The target is subunit IIA of a PTS sugar transporter from Spiroplasma. Its binding site combines a helical surface with neighboring loops and strands, and a 94-residue minibinder meets it with helices 1 and 4.

Target: MEKNQILKPEQIFLDIDESSQKETFIKIASVAKELNFINKEKKLIKAFYKREKESSTGFGDGFAIPHARNNDIKKPGIFFLRLKDGVEWDALDGNPVKIVIALIVPLDKASDTHLELLSKVAQRIIKPEVQKVLSTSKDKEKILKELMG

Starting binder: DKKKKEKLIEYLEEFLTAILTLIIALNNPKIVKKLKKQMMKILDKMKKVAKDDKKINREVNKLEKAVKKIKKGKKSNVSQLLEEFSSLLKVINQ

Predicted starting complex, target first:
């Protein structure tokens, strides 16, 4: 059970063509279903939008951390997407987003898992040296190591 | 008490959202001032829910001190705030 990593290389996508927030959410949901994290793609996409309505998940410096918790999510997962071109995310700093780190968590696994993972990711990506690797590396294993650290 | 824990977790979610917004807006002094005020209000609500719980209140006070230290442009203060957030979360889940 605990041998299943929250983030695997199959959940890392580098320099992809998705060019909108919507396309990004669709891609994440498709991969999450393919890798058996969820059953219902539309439910996950809706959950990401519900979270964005509360406030933008645009973290700053071209990063976003969309996150969702619902009863269709079977296990916690992180999905790393680096977009070829920056996309509009309504970030407060006005910058487009190029790096999307999505977090999904089962509803019945207490919200402490959700908060712990979000806090851990935030602590990593606030560091300039980590941001540089996430922005430039073509090595998925290096990205995994820097983010999960 | 499950209801106390659930309410504290809701406030922690609001608080973390404010921290993430603060990271985005750290160089804007008007937004930083507004977010610090918002965070202090959330901490006051947590104290009311925690009532006499000394362990939780001690951690909330540490988090309050970390919020007060936030200065525009200083990412290290935000990192410390995230560390104190994680500490409080651990205590609530015990």
């Amino acid at each position: 059970m605990e041998k299943n990593q929250i983030l695997k290389p199959e959940q890392i996508f580098l320099d992809i063509d998705e060019s909108s927030q919507k396309e990004t959410f669709i891609k994440i949901a498709s991969v999450a279903k393919e890798l058996n994290f969820i059953n219902k793609e539309k439910k996950l996409i809706k959950a990401f939008y519900k979270r964005e309505k509360e406030s933008s998940t645009g973290f700053g410096d071209g990063f976003a951390i969309p996150h969702a918790r619902n009863n269709d999510i079977k296990k916690p997962g992180i999905f790393f997407l680096r977009l070829k071109d920056g996309v509009e995310w309504d970030a407060l700093d006005g910058n487009p987003v190029k790096i999307v780190i999505a977090l999904i968590v089962p509803l019945d696994k207490a919200s402490d898992t959700h908060l712990e993972l979000l806090s851990k990711v935030a602590q990593r990506i606030i560091k300039p040296e980590v941001q540089k690797v996430l922005s430039t590396s073509k090595d998925k294993e290096k990205i995994l190591k820097e983010l999960m650290g | 008490d499950k209801k106390k824990k659930e309410k504290l977790i809701e406030y922690l979610e609001e608080f973390l959202t404010a921290i993430l917004t603060l990271i985005i807006a750290l160089n804007n002094p008007k937004i930083v001032k507004k977010l610090k005020k918002q965070m202090m209000k959330i901490l006051d609500k947590m104290k009311k829910v925690a009532k006499d719980d000394k362990k939780i209140n001690r951690e909330v006070n540490k988090l309050e001190k970390a919020v007060k230290k936030i200065k525009k442009g200083k990412k290290s203060n935000v990192s410390q705030l995230l560390e104190e957030f994680s500490s409080l979360l651990k205590v609530i889940n015990q």

The structures and outcomes that follow are all computed, not measured. Each mutant is compared with the parent, the best design so far, and all mutations are in the binder.

## I24L/A25Q

I24L/A25Q is expected to be a stronger binder and becomes the parent. On helix 1, residue 24 keeps touching target F59 but trades G58, L92 and D93 for G60, F63 and I125, a largely nonpolar patch suited to leucine. Q25 hydrogen-bonds to target D93, where alanine made no lasting contact. Either mutation could explain the gain.

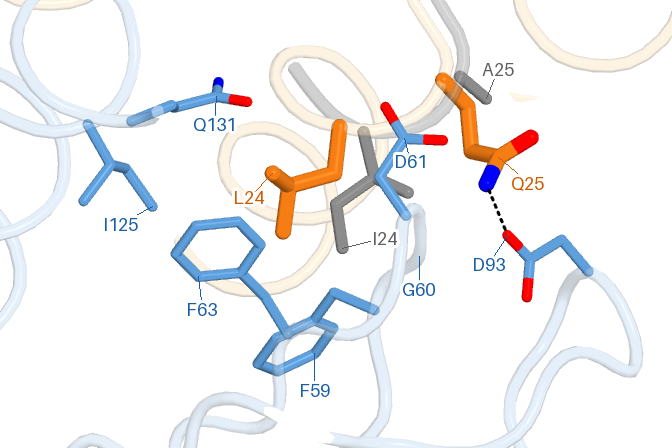
I24L/A25Q near target F59, F63, D93 and I125, with old side chains gray, new ones orange and target residues blue. In every panel, a dashed line is a polar contact in that particular model; a bond that most other predictions lack is treated as absent in the text.

## V78N

The calculation strongly disfavors V78N. Valine on helix 4 rests against target I126, but asparagine finds no stable partner, and binder I23 also loses target A122 and I125. A polar amide probably disrupts this hydrophobic cluster.

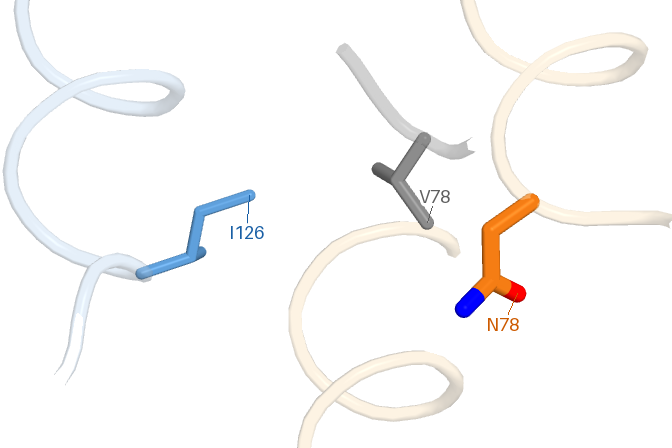
V78N beside target I126.

## T17I/L20R

T17I/L20R comes out far behind in the prediction, with no reliable placement on the target. In the parent, T17 touches target F59, while L20 lies against F59, I65 and A122. Arginine plausibly suits that greasy pocket poorly, though T17I may contribute.

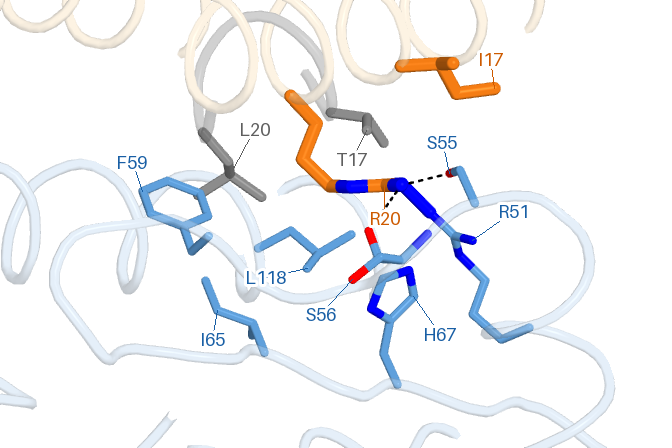
T17I/L20R near target R51, F59, I65 and H67.

## L16K/L89I

L16K/L89I is expected to be a much weaker binder, and its binding mode is uncertain. Both leucines cover target L115, with L16 also reaching L118 and S119, and L89 reaching D112. Burying a lysine is the likelier problem, but the two mutations cannot be separated.

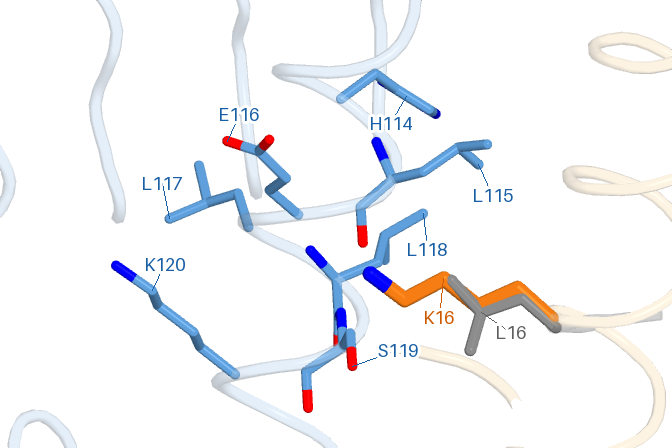
L16K, overlaid on the parent's pose, near target L115, L118 and S119.

## L12M/T17E

L12M/T17E comes out ahead in the prediction and is carried forward. Residue 12 only grazes target L115, before and after. Where T17 leaned on target F59, E17 forms a salt bridge with R51 and a hydrogen bond with H67. That pairing of an acid with polar partners is the more likely source of the gain.

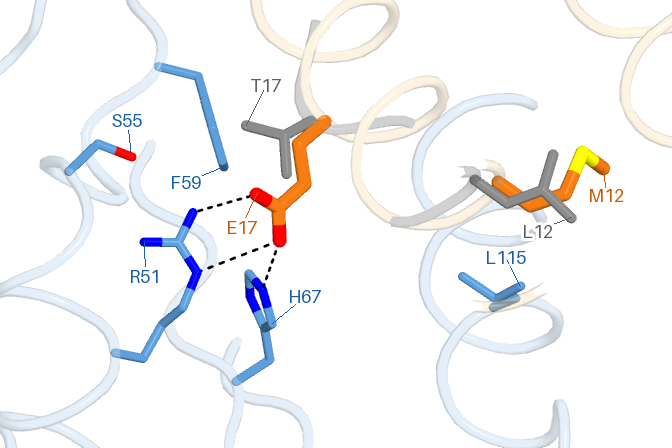
L12M/T17E with target R51, F59, H67 and L115.

## S79E/N93S

The calculation favors S79E/N93S, making it the new parent. S79 on helix 4 hardly reaches target I126, whereas the longer glutamate lies against it and pairs with K127. Binder S93 retains asparagine's hydrogen bond to target D112. The added reach and charge at 79 may help, though neither mutation is tested alone.

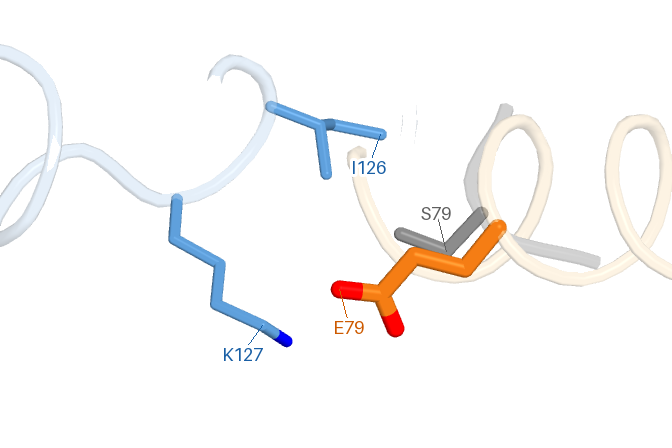
S79E beside target I126 and K127.

## L20E/L82I

L20E/L82I falls far behind in the prediction. E20 gains a salt bridge with target R51 but gives up leucine's contacts with F59, I65 and A122. I82 keeps target A122 and Q123 and adds S119. This suggests that an ion pair cannot replace the hydrophobic packing at 20.

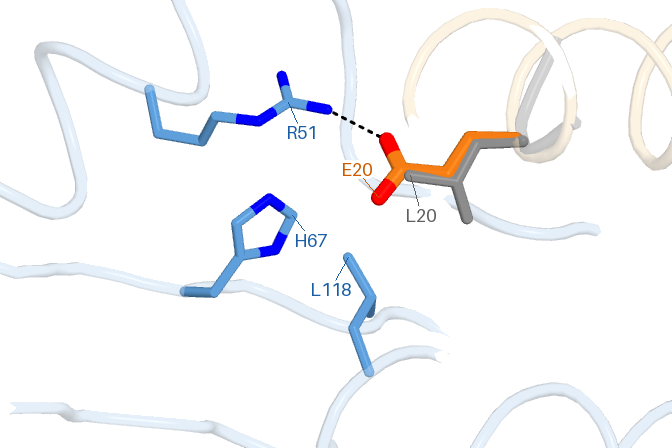
L20E near target R51, H67 and L118, with the parent overlaid on the mutant's pose.

## E17Y/K75Y

E17Y/K75Y is expected to bind more weakly. Y17 hydrogen-bonds to target R51 and H67 and touches F59, but cannot form glutamate's salt bridge. On helix 4, residue 75 moves from target P128 to I126. Losing the charge at 17 is a plausible cause, though K75Y may share responsibility.

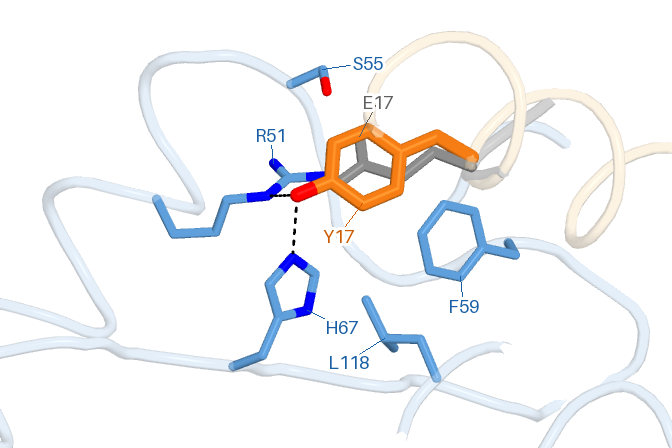
E17Y among target R51, F59 and H67.

## I23P/Q25Y

I23P/Q25Y comes out about level in the prediction, so the parent stays. Residue 23 exchanges target A122, I125 and I126 for F59. Residue 25 loses D93 and its hydrogen bond to the F59 backbone, touching L92 instead. The binder shifts position, and the contacts do not explain why a helix-disrupting proline is tolerated.

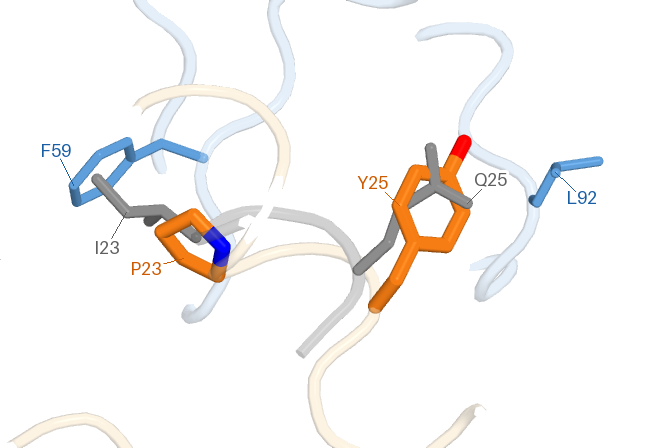
I23P/Q25Y near target F59 and L92, with the parent overlaid on the mutant's pose.

## L16F/L24K

L16F/L24K is disfavored by the calculation. F16 keeps leucine's partners, target L115, L118 and S119. K24, however, leaves the patch around target F59, F63 and I125, touching G58 and hydrogen-bonding to the S56 backbone. Vacating that patch probably hurts, although the bulkier F16 could also matter.

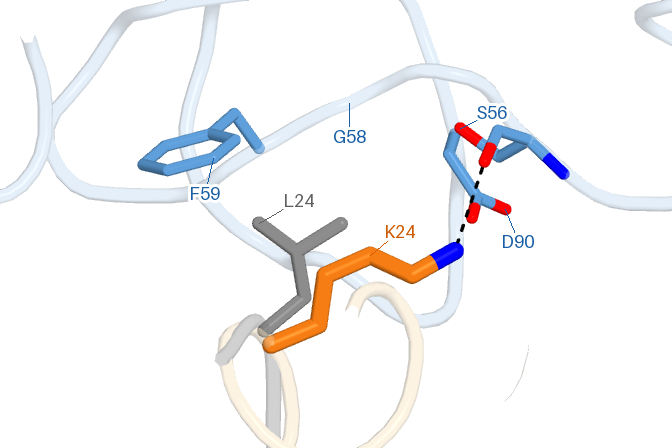
L24K near target S56, G58 and F59, with the parent overlaid on the mutant's pose.

## L16I/L20K

L16I/L20K is expected to be a far weaker binder. I16 retains only target L118. K20 loses leucine's hydrophobic contacts and puts a positive charge near target R51, while binder E17 loses its hydrogen bond to H67. Charge repulsion and lost packing could both contribute.

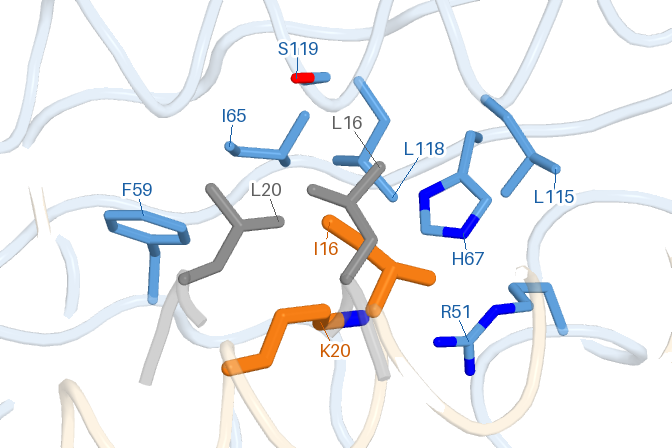
L16I/L20K near target R51, F59, I65 and L118.

## E13T/V78M

The prediction puts E13T/V78M behind the parent. On helix 1, T13 preserves the hydrogen bond to target H114 but loses glutamate's contact with L115. M78 still meets target I126. These modest changes do not reveal which mutation is responsible.

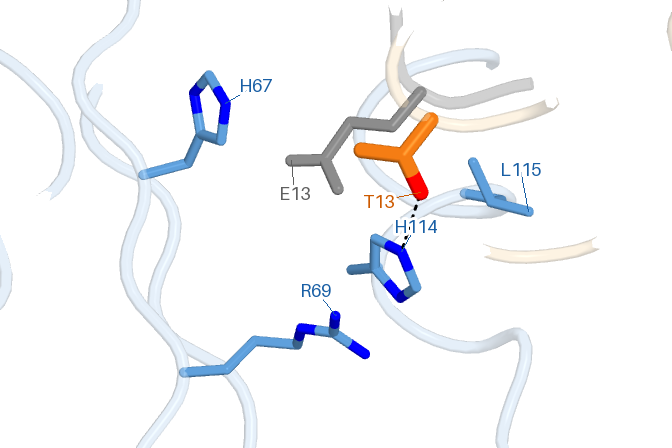
E13T near target R69, H114 and L115.

## E13Q/V78F

E13Q/V78F is strongly disfavored by the calculation. Q13 touches target R69 and L115 but loses the hydrogen bond to H114. F78 stays on target I126, yet binder I23 loses A122 and I125, perhaps crowded by the ring. Either the missing charge or the extra bulk could be costly.

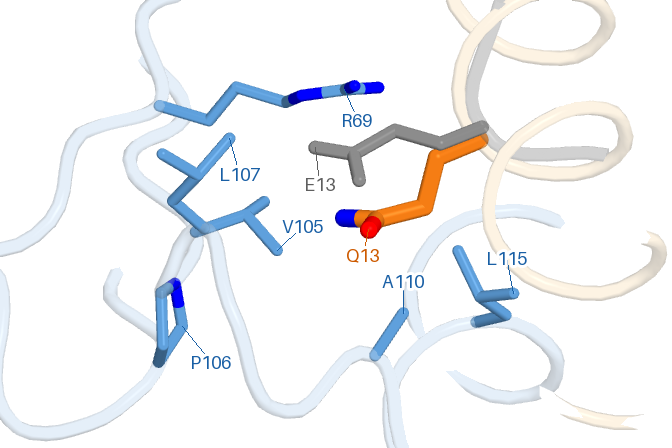
E13Q near target R69 and L115, with the parent overlaid on the mutant's pose.

## L16I

L16I alone is expected to be a stronger binder and becomes the parent. Isoleucine keeps target L118 and S119 but releases L115, which binder M12 now covers. Binder E6 and I9 gain target K109 and A110, although E79 loses its salt bridge to K127. The branched side chain may let helix 1 settle better. This result also implicates L20K in the large drop predicted for L16I/L20K.

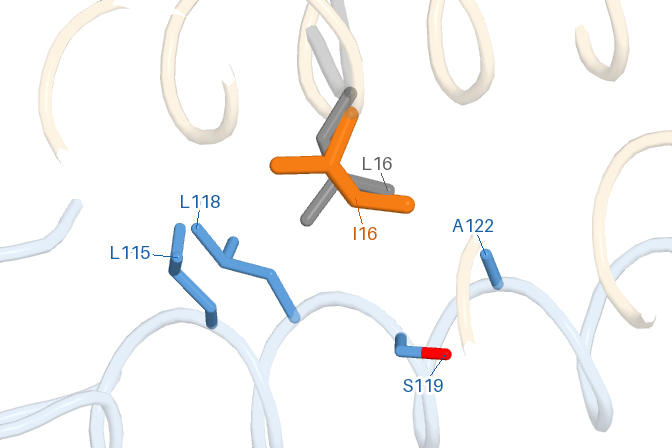
L16I near target L115, L118, S119 and A122.

## E6R/I9V

The calculation finds little difference between E6R/I9V and the parent, which is retained. Where E6 touches target K109, R6 brings a like charge close. The smaller V9 keeps target L115 but loses A110. This end of helix 1 appears forgiving, perhaps because it lies at the interface's edge.

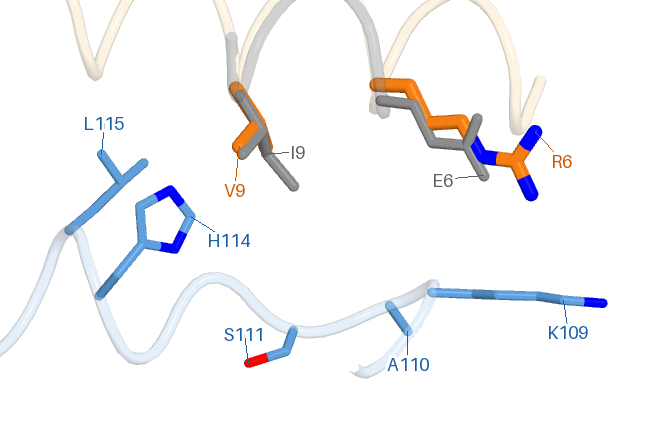
E6R/I9V near target K109, A110 and L115.

## E13Y

E13Y comes out far behind in the prediction. In the current parent, E13 forms a salt bridge with target R69 and a hydrogen bond with H114. Tyrosine lies against R69, H114 and L115 but makes neither polar interaction. With no accompanying mutation, this suggests that aromatic packing is a poor substitute for glutamate here.

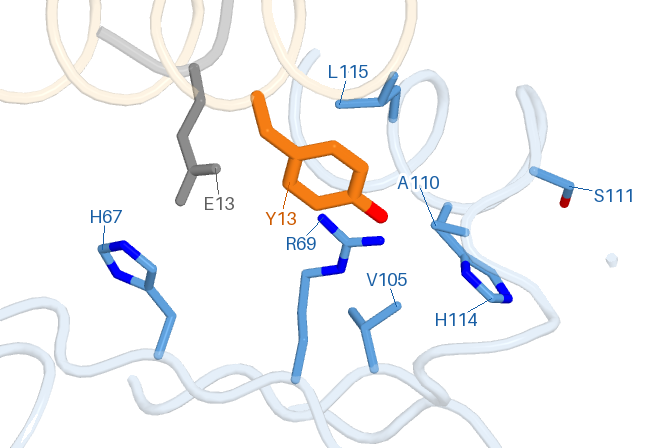
E13Y among target R69, H114 and L115.

## What the predictions favor

The best design is the L16I mutant, carrying L12M/L16I/T17E/I24L/A25Q/S79E/N93S in all. It comes out far ahead of the starting binder, with a confidently predicted interface.

Final binder: DKKKKEKLIEYMEEFIEAILTLILQLNNPKIVKKLKKQMMKILDKMKKVAKDDKKINREVNKLEKAVKKIKKGKKSNVEQLLEEFSSLLKVISQ

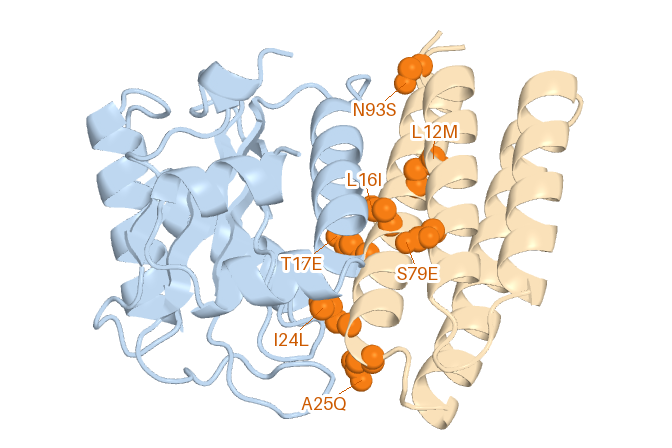
The final complex, with the target pale blue, the binder pale orange and mutated side chains as orange spheres.

The predictions favor an aliphatic core. On binder helix 1, that means isoleucine at 16 against target L118 and S119, leucine at 20 against F59, I65 and A122, and leucine at 24 against F59, F63 and I125. On helix 4, valine at 78 covers target I126, while L82 and L89 extend the packing along the target's helical surface.

Beside this core, the calculation prefers glutamates at binder 13 and 17, facing target R69/H114 and R51/H67 respectively. Binder Q25, E79 and S93 accompany predicted gains, though their individual contributions are unresolved.

The clearest changes to avoid are asparagine at 78 and tyrosine at 13, each strongly disfavored alone. Every mutant with a charge at 16, 20 or 24 also falls behind in the prediction, most consistently implicating 20, where even a new salt bridge does not appear to repay the lost hydrophobic packing.